A binder for the HPr domain-containing protein from a Planctomycetaceae bacterium faces a problem of mixed chemistry. The site combines hydrophobic side chains, including leucine, phenylalanine and methionine, with an aspartate and polar loops. Covering the greasy groups means displacing water without leaving the polar ones short of partners. All structures and binding effects described here are computed predictions, not laboratory measurements.

Target sequence: MEPLPSTMFVKQETVCRRIVVVNMENGLHLVPCSRIAQTASKFECAIQITKDDNTVDAKNIFDLMTLNAVNGASLTIQAKGDGAEQLVAALVNLFDTNFAEE

Starting binder, a 73-residue minibinder: SPPPPEEITDPDELIELFKRDGADPVVALLMRLSNAEAVEIIRRIADAVGLSEQTVERRVADAVRRVRARRAQ

This is the structural model for those sequences.
């Protein structure tokens, strides 16, 4: 079905989604939240992180802190807009490296 | 005497506010600051009050939820 639905146009052009897992004893505490917000703020596109049914703006450190993402939690990272793939890749890299300092 | 809460931006005054009145008034002020400034103050609060960063972070997160719930009404 070629939808006249606008969802086809939006999904095809702008949406990138990945699932990551928190692998840190203290979970997504202040430092990782700060790193996520700092990294996401380098991009103009919209970026959200979802845990269970709680979806937050990944550019806002306080929103991120309310996720209460503990060790082992699964998070969905979703970006929309120009640069979405690069932003999601940057965030996935933070999780893959357990927010190690570069 | 402490300054009005909505005008406090000095880290030492925010730490004293936290000690006196808890996380809620402090979080309302931190939400006006840059992420970097807020992180620094939260870490300084943990040092000053002798609590783990995890404990202070949990109190801050709970306070964020309360502050946002009040503003949404």
């Amino acid at each position: 079905m070629e939808p006249l639905p606008s969802t086809m146009f939006v999904k095809q052009e702008t949406v990138c989604r990945r699932i990551v897992v928190v692998n840190m004893e203290n979970g997504l505490h202040l430092v990782p939240c700060s790193r996520i917000a700092q990294t996401a703020s380098k991009f103009e596109c919209a970026i959200q992180i979802t845990k269970d049914d709680n979806t937050v703006d990944a550019k806002n450190i306080f929103d991120l802190m309310t996720l209460n993402a503990v060790n082992g939690a699964s998070l969905t990272i979703q970006a929309k807009g120009d640069g979405a793939e690069q932003l999601v890749a940057a965030l996935v890299n933070l999780f893959d490296t357990n927010f190690a300092e570069e | 005497s402490p300054p009005p809460p909505e005008e406090i931006t000095d880290p030492d005054e925010l730490i004293e506010l936290f000690k006196r009145d808890g996380a809620d008034p402090v979080v309302a002020l931190l939400m006006r600051l840059s992420n970097a400034e807020a992180v620094e103050i939260i870490r300084r609060i943990a040092d000053a009050v002798g609590l783990s960063e995890q404990t202070v972070e949990r109190r801050v997160a709970d306070a964020v939820r309360r502050v946002r719930a009040r503003r949404a009404q």

Each design mutates the template, the best binder so far, and is compared with it. Mutations always refer to the binder. Both chains have an L30, so watch which is meant.

## Design 1: N35L

Binder N35, in helix 3, rests against target I61. N35L is likely to be detrimental to binding relative to the template. The variant cannot be placed reliably on the target, so its contacts are unknown. Leucine seems a natural partner for isoleucine, but this position may need a polar amide.

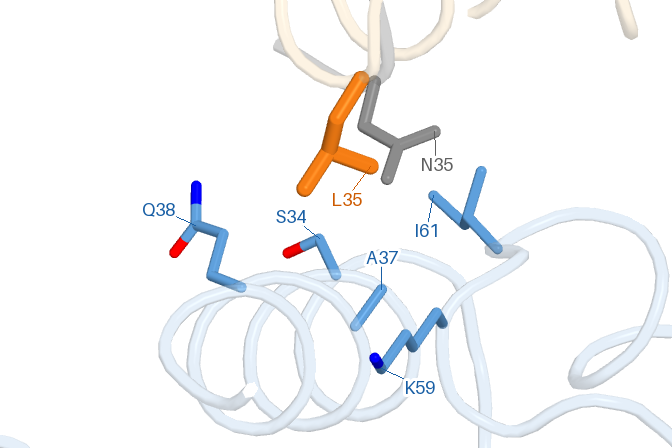
N35L near target S34, K59 and I61, with the old side chain gray, the new one orange and target residues blue. Only one of the repeated predictions is pictured each time, with dashes for its possible hydrogen bonds; the text follows the consensus of the predictions, so the two can differ.

## Design 2: M31Q/E57N

Binder M31, in helix 2, contacts target F62. E57, in helix 4, touches target H29, L30 and M65 and hydrogen-bonds to that leucine's backbone. The predicted ranking places M31Q/E57N below the template. Q31 still meets F62, while N57 keeps only M65. Either a more polar neighbor for the ring or the lost contacts could be responsible.

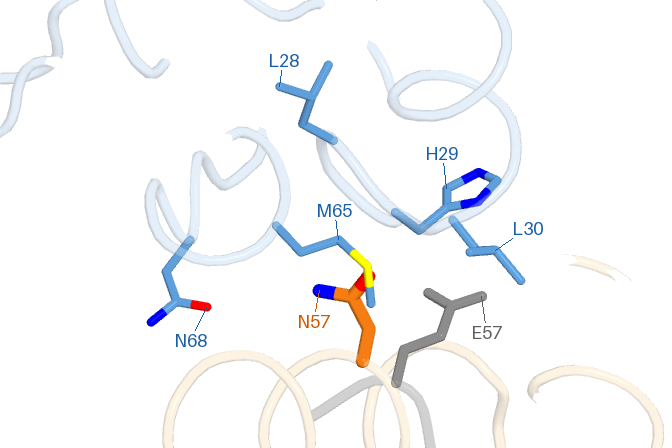
E57N beside target H29, L30 and M65.

## Design 3: R58K/R68K

Both arginines lie in binder helix 4. R58 has no lasting target contact, while R68 hydrogen-bonds to target N60 and forms a salt bridge with D63. The variant is expected to bind on par with the template, which is retained. K58 remains free, and K68 keeps the salt bridge without the hydrogen bond, suggesting that charge matters more here than the N60 contact.

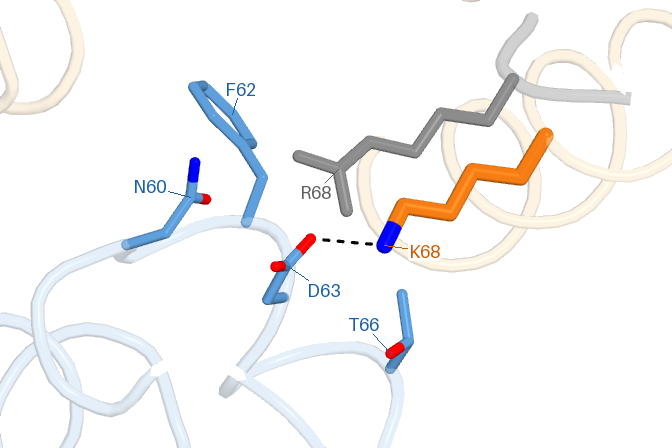
R68K beside target N60 and D63.

## Design 4: F18W/E57N

Binder F18, in helix 1, makes no steady contact with the target; E57 meets target H29, L30 and M65. F18W/E57N is likely to benefit binding and becomes the template.

W18 also stays off the target. This time N57 touches H29 and M65 and keeps the bond to the target's L30 backbone. Elsewhere, binder N35 gains a hydrogen bond to the target's K59 backbone, and binder I42 reaches F62. The binder may be seated differently, but neither mutation can claim the gain alone: E57N also appeared in the lower-ranked design 2.

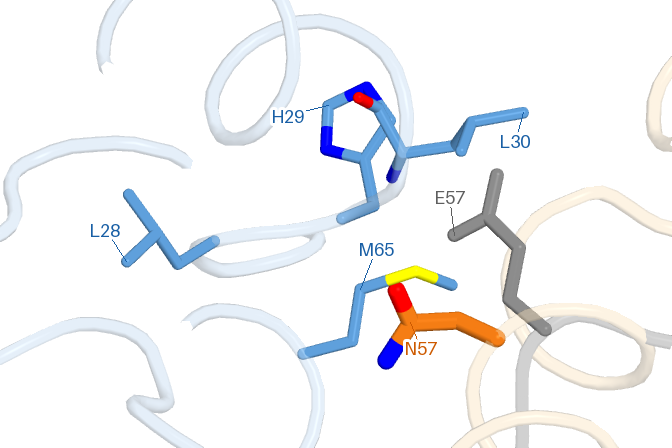
E57N with target L28, H29, L30 and M65.

## Design 5: A61V

Binder A61, in helix 4, only grazes target M65 and T66. Modelling places A61V above the template, and it is carried forward. Valine sits firmly against both residues, although binder R65 loses its packing against T66. The added methyl groups probably fill space that alanine left open.

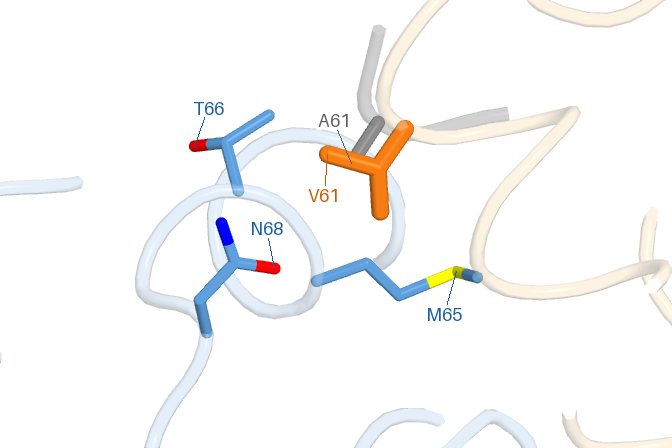
A61V facing target M65 and T66.

## Design 6: A38L/V39L

In binder helix 3, A38 contacts target F62 and V39 contacts target L30. The variant is predicted to bind much more weakly than the template. Both leucines keep those partners, and L39 adds target S34. The contacts alone do not explain the drop; the extra bulk may crowd an already close fit.

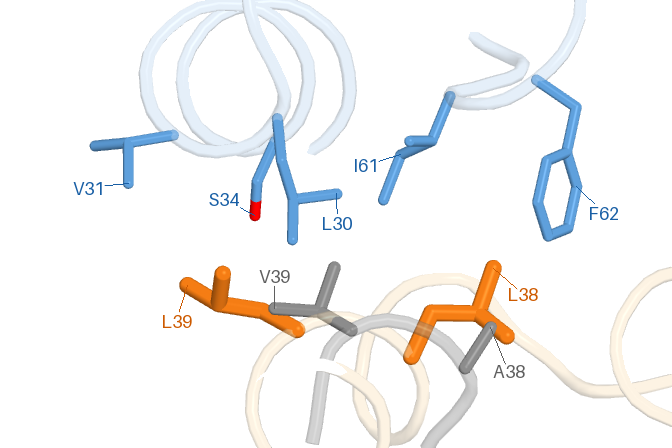
A38L/V39L near target L30, S34 and F62.

## Design 7: V61T

Binder V61 lies against target M65 and T66. V61T is likely to impair binding relative to the template. Threonine only brushes the two residues. It has nearly valine's shape, with a hydroxyl replacing one methyl, so together with the alanine comparison this suggests the position needs both volume and nonpolar character.

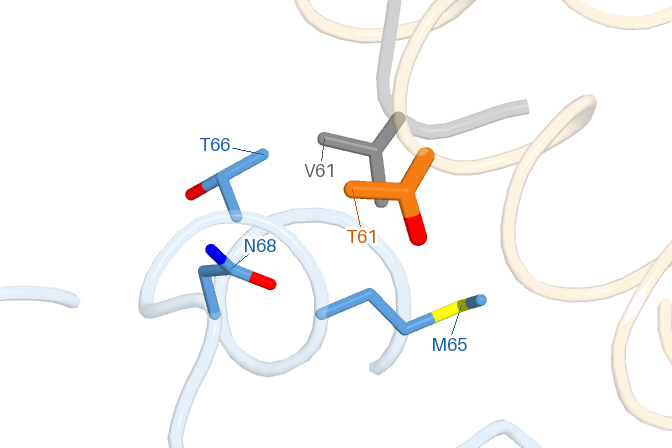
V61T beside target M65 and T66.

## Design 8: R43H/R68W

Binder R43, in helix 3, lightly touches target L30 and V31, and R68 pairs with target D63. The prediction puts R43H/R68W below the template. H43 remains marginal, while W68 lies against D63 and T66 with no salt bridge. Losing the charge that lysine preserved is a plausible cause, though R43H may contribute.

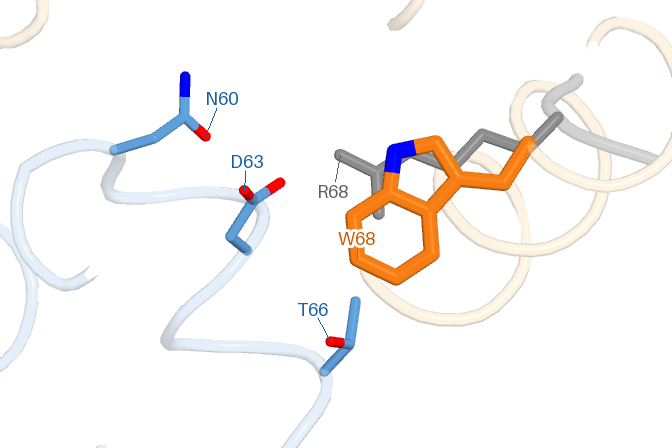
R68W near target N60, D63 and T66.

## Design 9: E53D

Binder E53, in helix 4, skims target H29 and V31. The E53D variant is expected to bind about as well as the template, which stays unchanged. The shorter aspartate makes no lasting contact, so those glancing touches probably contribute little.

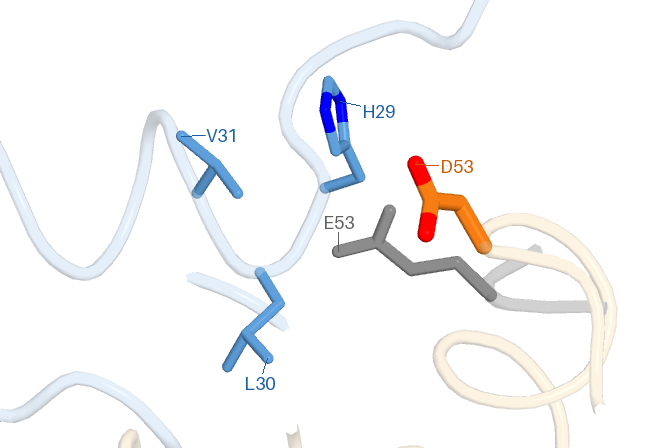
E53D with target H29, L30 and V31.

## Design 10: L30V/M31W

In binder helix 2, L30 grazes target F62 and M31 rests against it. L30V/M31W is likely to be highly detrimental to binding. Both new residues contact F62, so missing contacts are not the explanation. Rigid tryptophan may fit less well than flexible methionine, or valine, which favors helices less than leucine, may unsettle the binder.

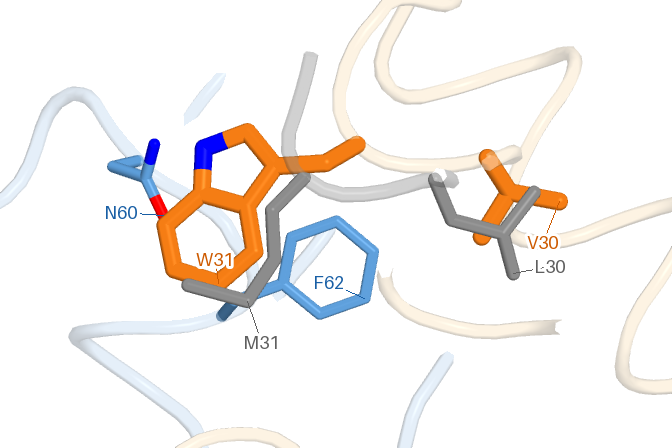
L30V/M31W near target N60 and F62.

## Design 11: L30H/N57E

Binder L30 sits at the edge of target F62, and N57 contacts target H29 and M65. Modelling ranks L30H/N57E far below the template. H30 meets F62, but binder I42 loses it. E57 touches target L30 and M65 and bonds to that leucine's backbone, giving up H29. Polar histidine may disturb the packing around the ring, although restoring glutamate could also carry a cost.

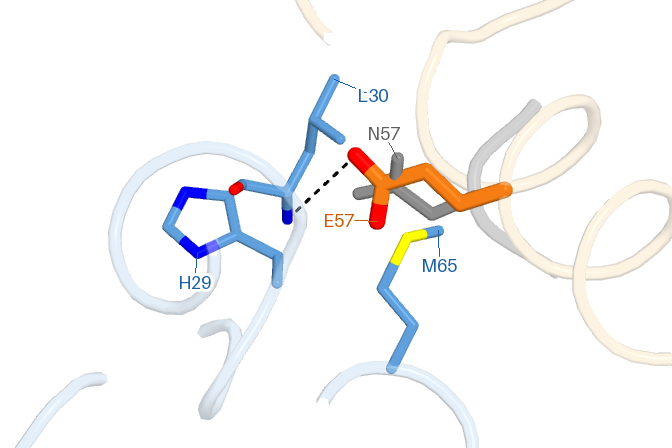
N57E beside target H29, L30 and M65.

## Design 12: N35V

Binder N35 now hydrogen-bonds to the backbones of target K59 and I61 and also rests against I61. The N35V variant is predicted to bind more weakly than the template. Valine touches target S34, Q38 and I61, but its side chain cannot form hydrogen bonds. Leucine also fared worse here, which suggests that nonpolar contact cannot replace the amide's pairing with the backbone.

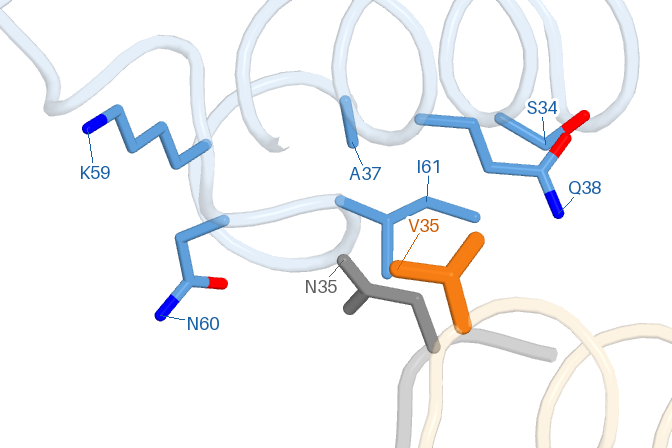
N35V among target S34, Q38, K59 and I61.

## Design 13: L30T/A38L

Binder L30 brushes target F62, while A38 sits directly against it. L30T/A38L is likely to harm binding severely. No dependable bound arrangement emerges, leaving no contacts to interpret. Both designs containing A38L drop steeply, consistent with limited room beside the ring, but each includes another mutation.

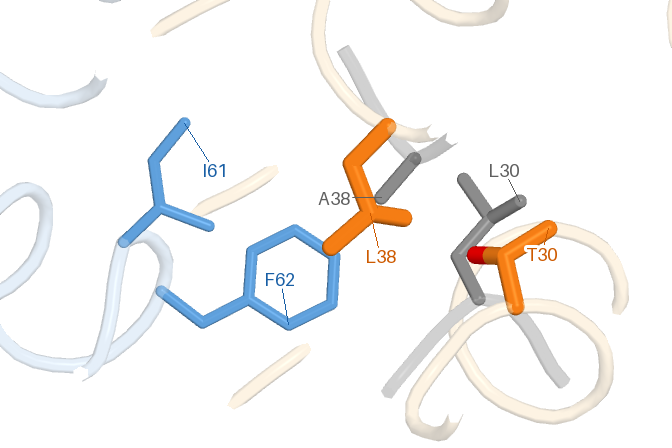
L30T/A38L with target I61 and F62.

## Design 14: L30I/R65K

Binder L30 has slight contact with target F62, and R65, in helix 4, hydrogen-bonds to the target's T66 backbone. The prediction places L30I/R65K level with the template, which is kept. I30 meets F62 more fully, while K65 loses the bond and only grazes T66 and N68. Both conservative changes may be harmless, or a gain may offset a loss.

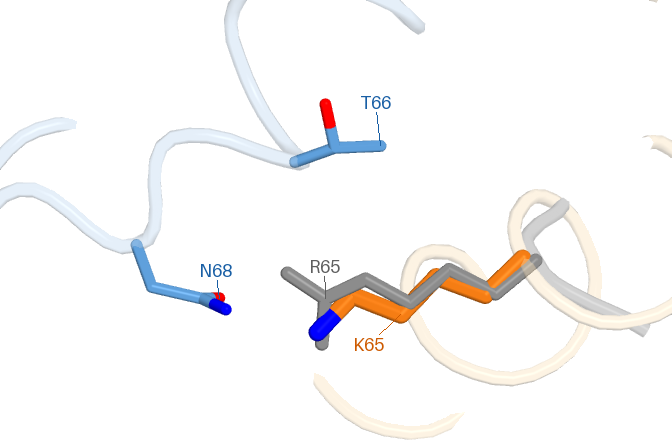
R65K near target T66 and N68.

## Design 15: Q54M/N57T

In binder helix 4, Q54 just reaches target N26, and N57 contacts target H29 and M65. The variant is predicted to bind more strongly than the template, and it takes over that role.

M54 settles against N26. T57 keeps both partners and hydrogen-bonds to the target's L30 backbone, while binder V39 gains target S34. Methionine's flexible chain may cover the loop better, and threonine offers both a methyl for packing and a hydroxyl for bonding. Their contributions are not separated.

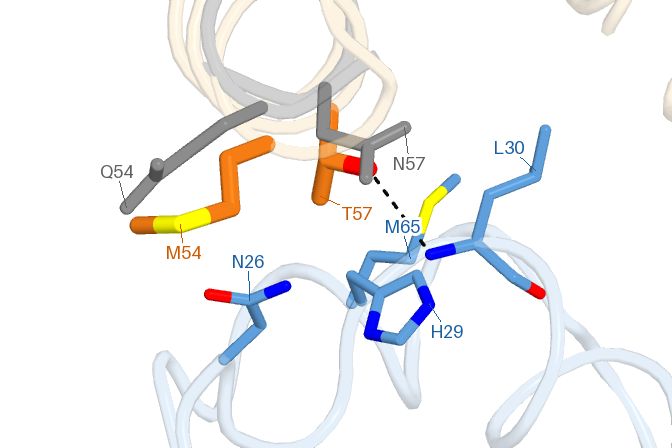
Q54M/N57T beside target N26, H29, L30 and M65.

## Design 16: A28E/T57N

Binder A28, in helix 2, has no steady target partner. T57 touches target H29 and M65 and bonds to the target's L30 backbone. A28E/T57N is likely to weaken binding relative to the template. E28 makes no lasting contact, and N57 keeps the packing but loses the bond. That suggests an advantage for threonine, though the glutamate could act indirectly.

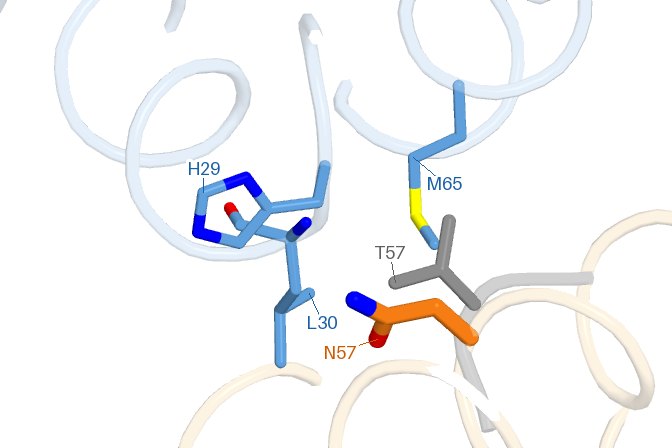
T57N with target H29, L30 and M65.

## Design 17: M31K/V60I

Binder M31 and V60, from helices 2 and 4, both contact target F62. Modelling places M31K/V60I far below the template. Both replacements still reach the ring, and binder L30 joins them. However, binder N35 loses its bond to the target's I61 backbone, V39 loses target S34, and T57 loses target H29. Added charge or bulk beside F62 may shift the whole interface.

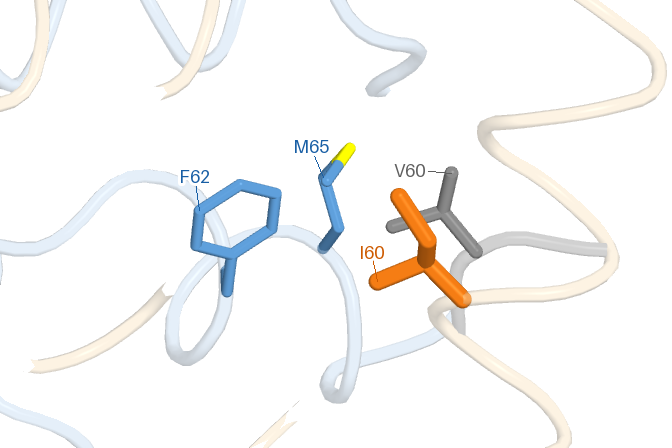
V60I beside target F62 and M65.

## Design 18: E53F/V64E

Binder E53 grazes target H29 and V31, while V64, also in helix 4, lies against target F62 and T66. The variant is expected to bind far more weakly than the template. Its position on the target is too uncertain to assign contacts. Burying a carboxylate beside F62, close to the acidic D63, would plausibly be costly, but an effect of E53F cannot be excluded.

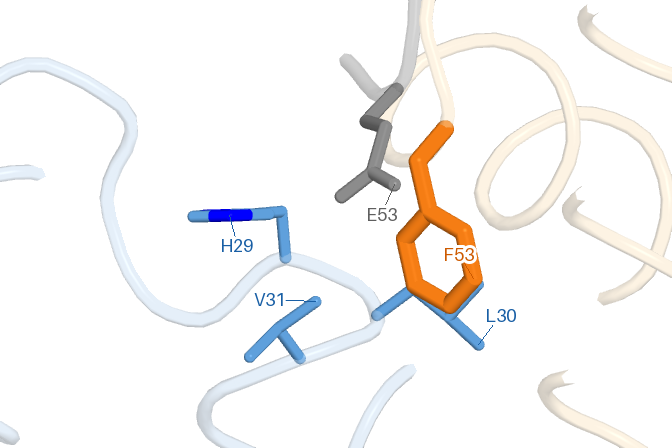
E53F near target H29, L30 and V31, with the variant laid onto the template's pose.

## Design 19: V26A

Binder V26, in helix 2, makes no persistent target contact. V26A is likely to be neutral for binding, and the template stands. Alanine also stays clear of the target, so the smaller side chain apparently leaves the interface undisturbed.

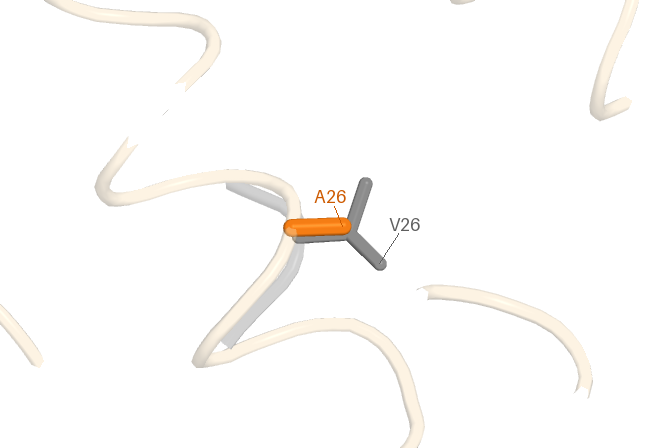
V26A, with no target residue close enough to be drawn.

## What the target asks of a binder

The best binder is design 15, carrying F18W/Q54M/E57T/A61V relative to the start. It ranks far above the starting binder in predicted binding, and its interface is modelled with confidence.

Final sequence: SPPPPEEITDPDELIELWKRDGADPVVALLMRLSNAEAVEIIRRIADAVGLSEMTVTRRVVDAVRRVRARRAQ

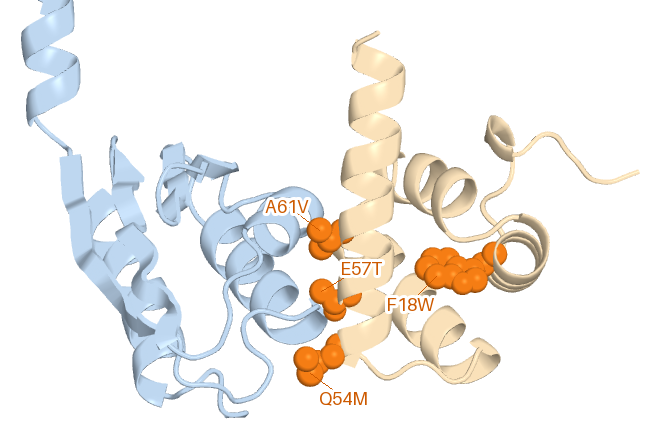
The final complex, with the target pale blue, the binder pale orange and side chains that differ from the start as orange spheres.

The predictions favor a close, nonpolar enclosure for target F62, formed by binder M31, A38, I42, V60 and V64. Next to it, valine at binder position 61 suits target M65 and T66 better than alanine or threonine. Binder V39 meets target S34 and I61, while I42 and R43 cover target L30.

Around this core, the predictions favor polar groups with specific partners: asparagine at binder position 35 for the target's K59 and I61 backbones, and a positive charge at 68 for target D63. Threonine at 57, bonding to the target's L30 backbone, and methionine at 54, against target N26, are favored as a pair. W18 is retained without direct contact or a separate test. The bond from binder R65 to the T66 backbone may be dispensable, and the modest changes at binder positions 26, 53 and 58 appear tolerated.

The predictions argue against replacing binder N35 with a hydrophobic residue or making position 61 polar. They also discourage extra bulk or charge around target F62 and loss of the D63 salt bridge, although that evidence comes from paired mutations.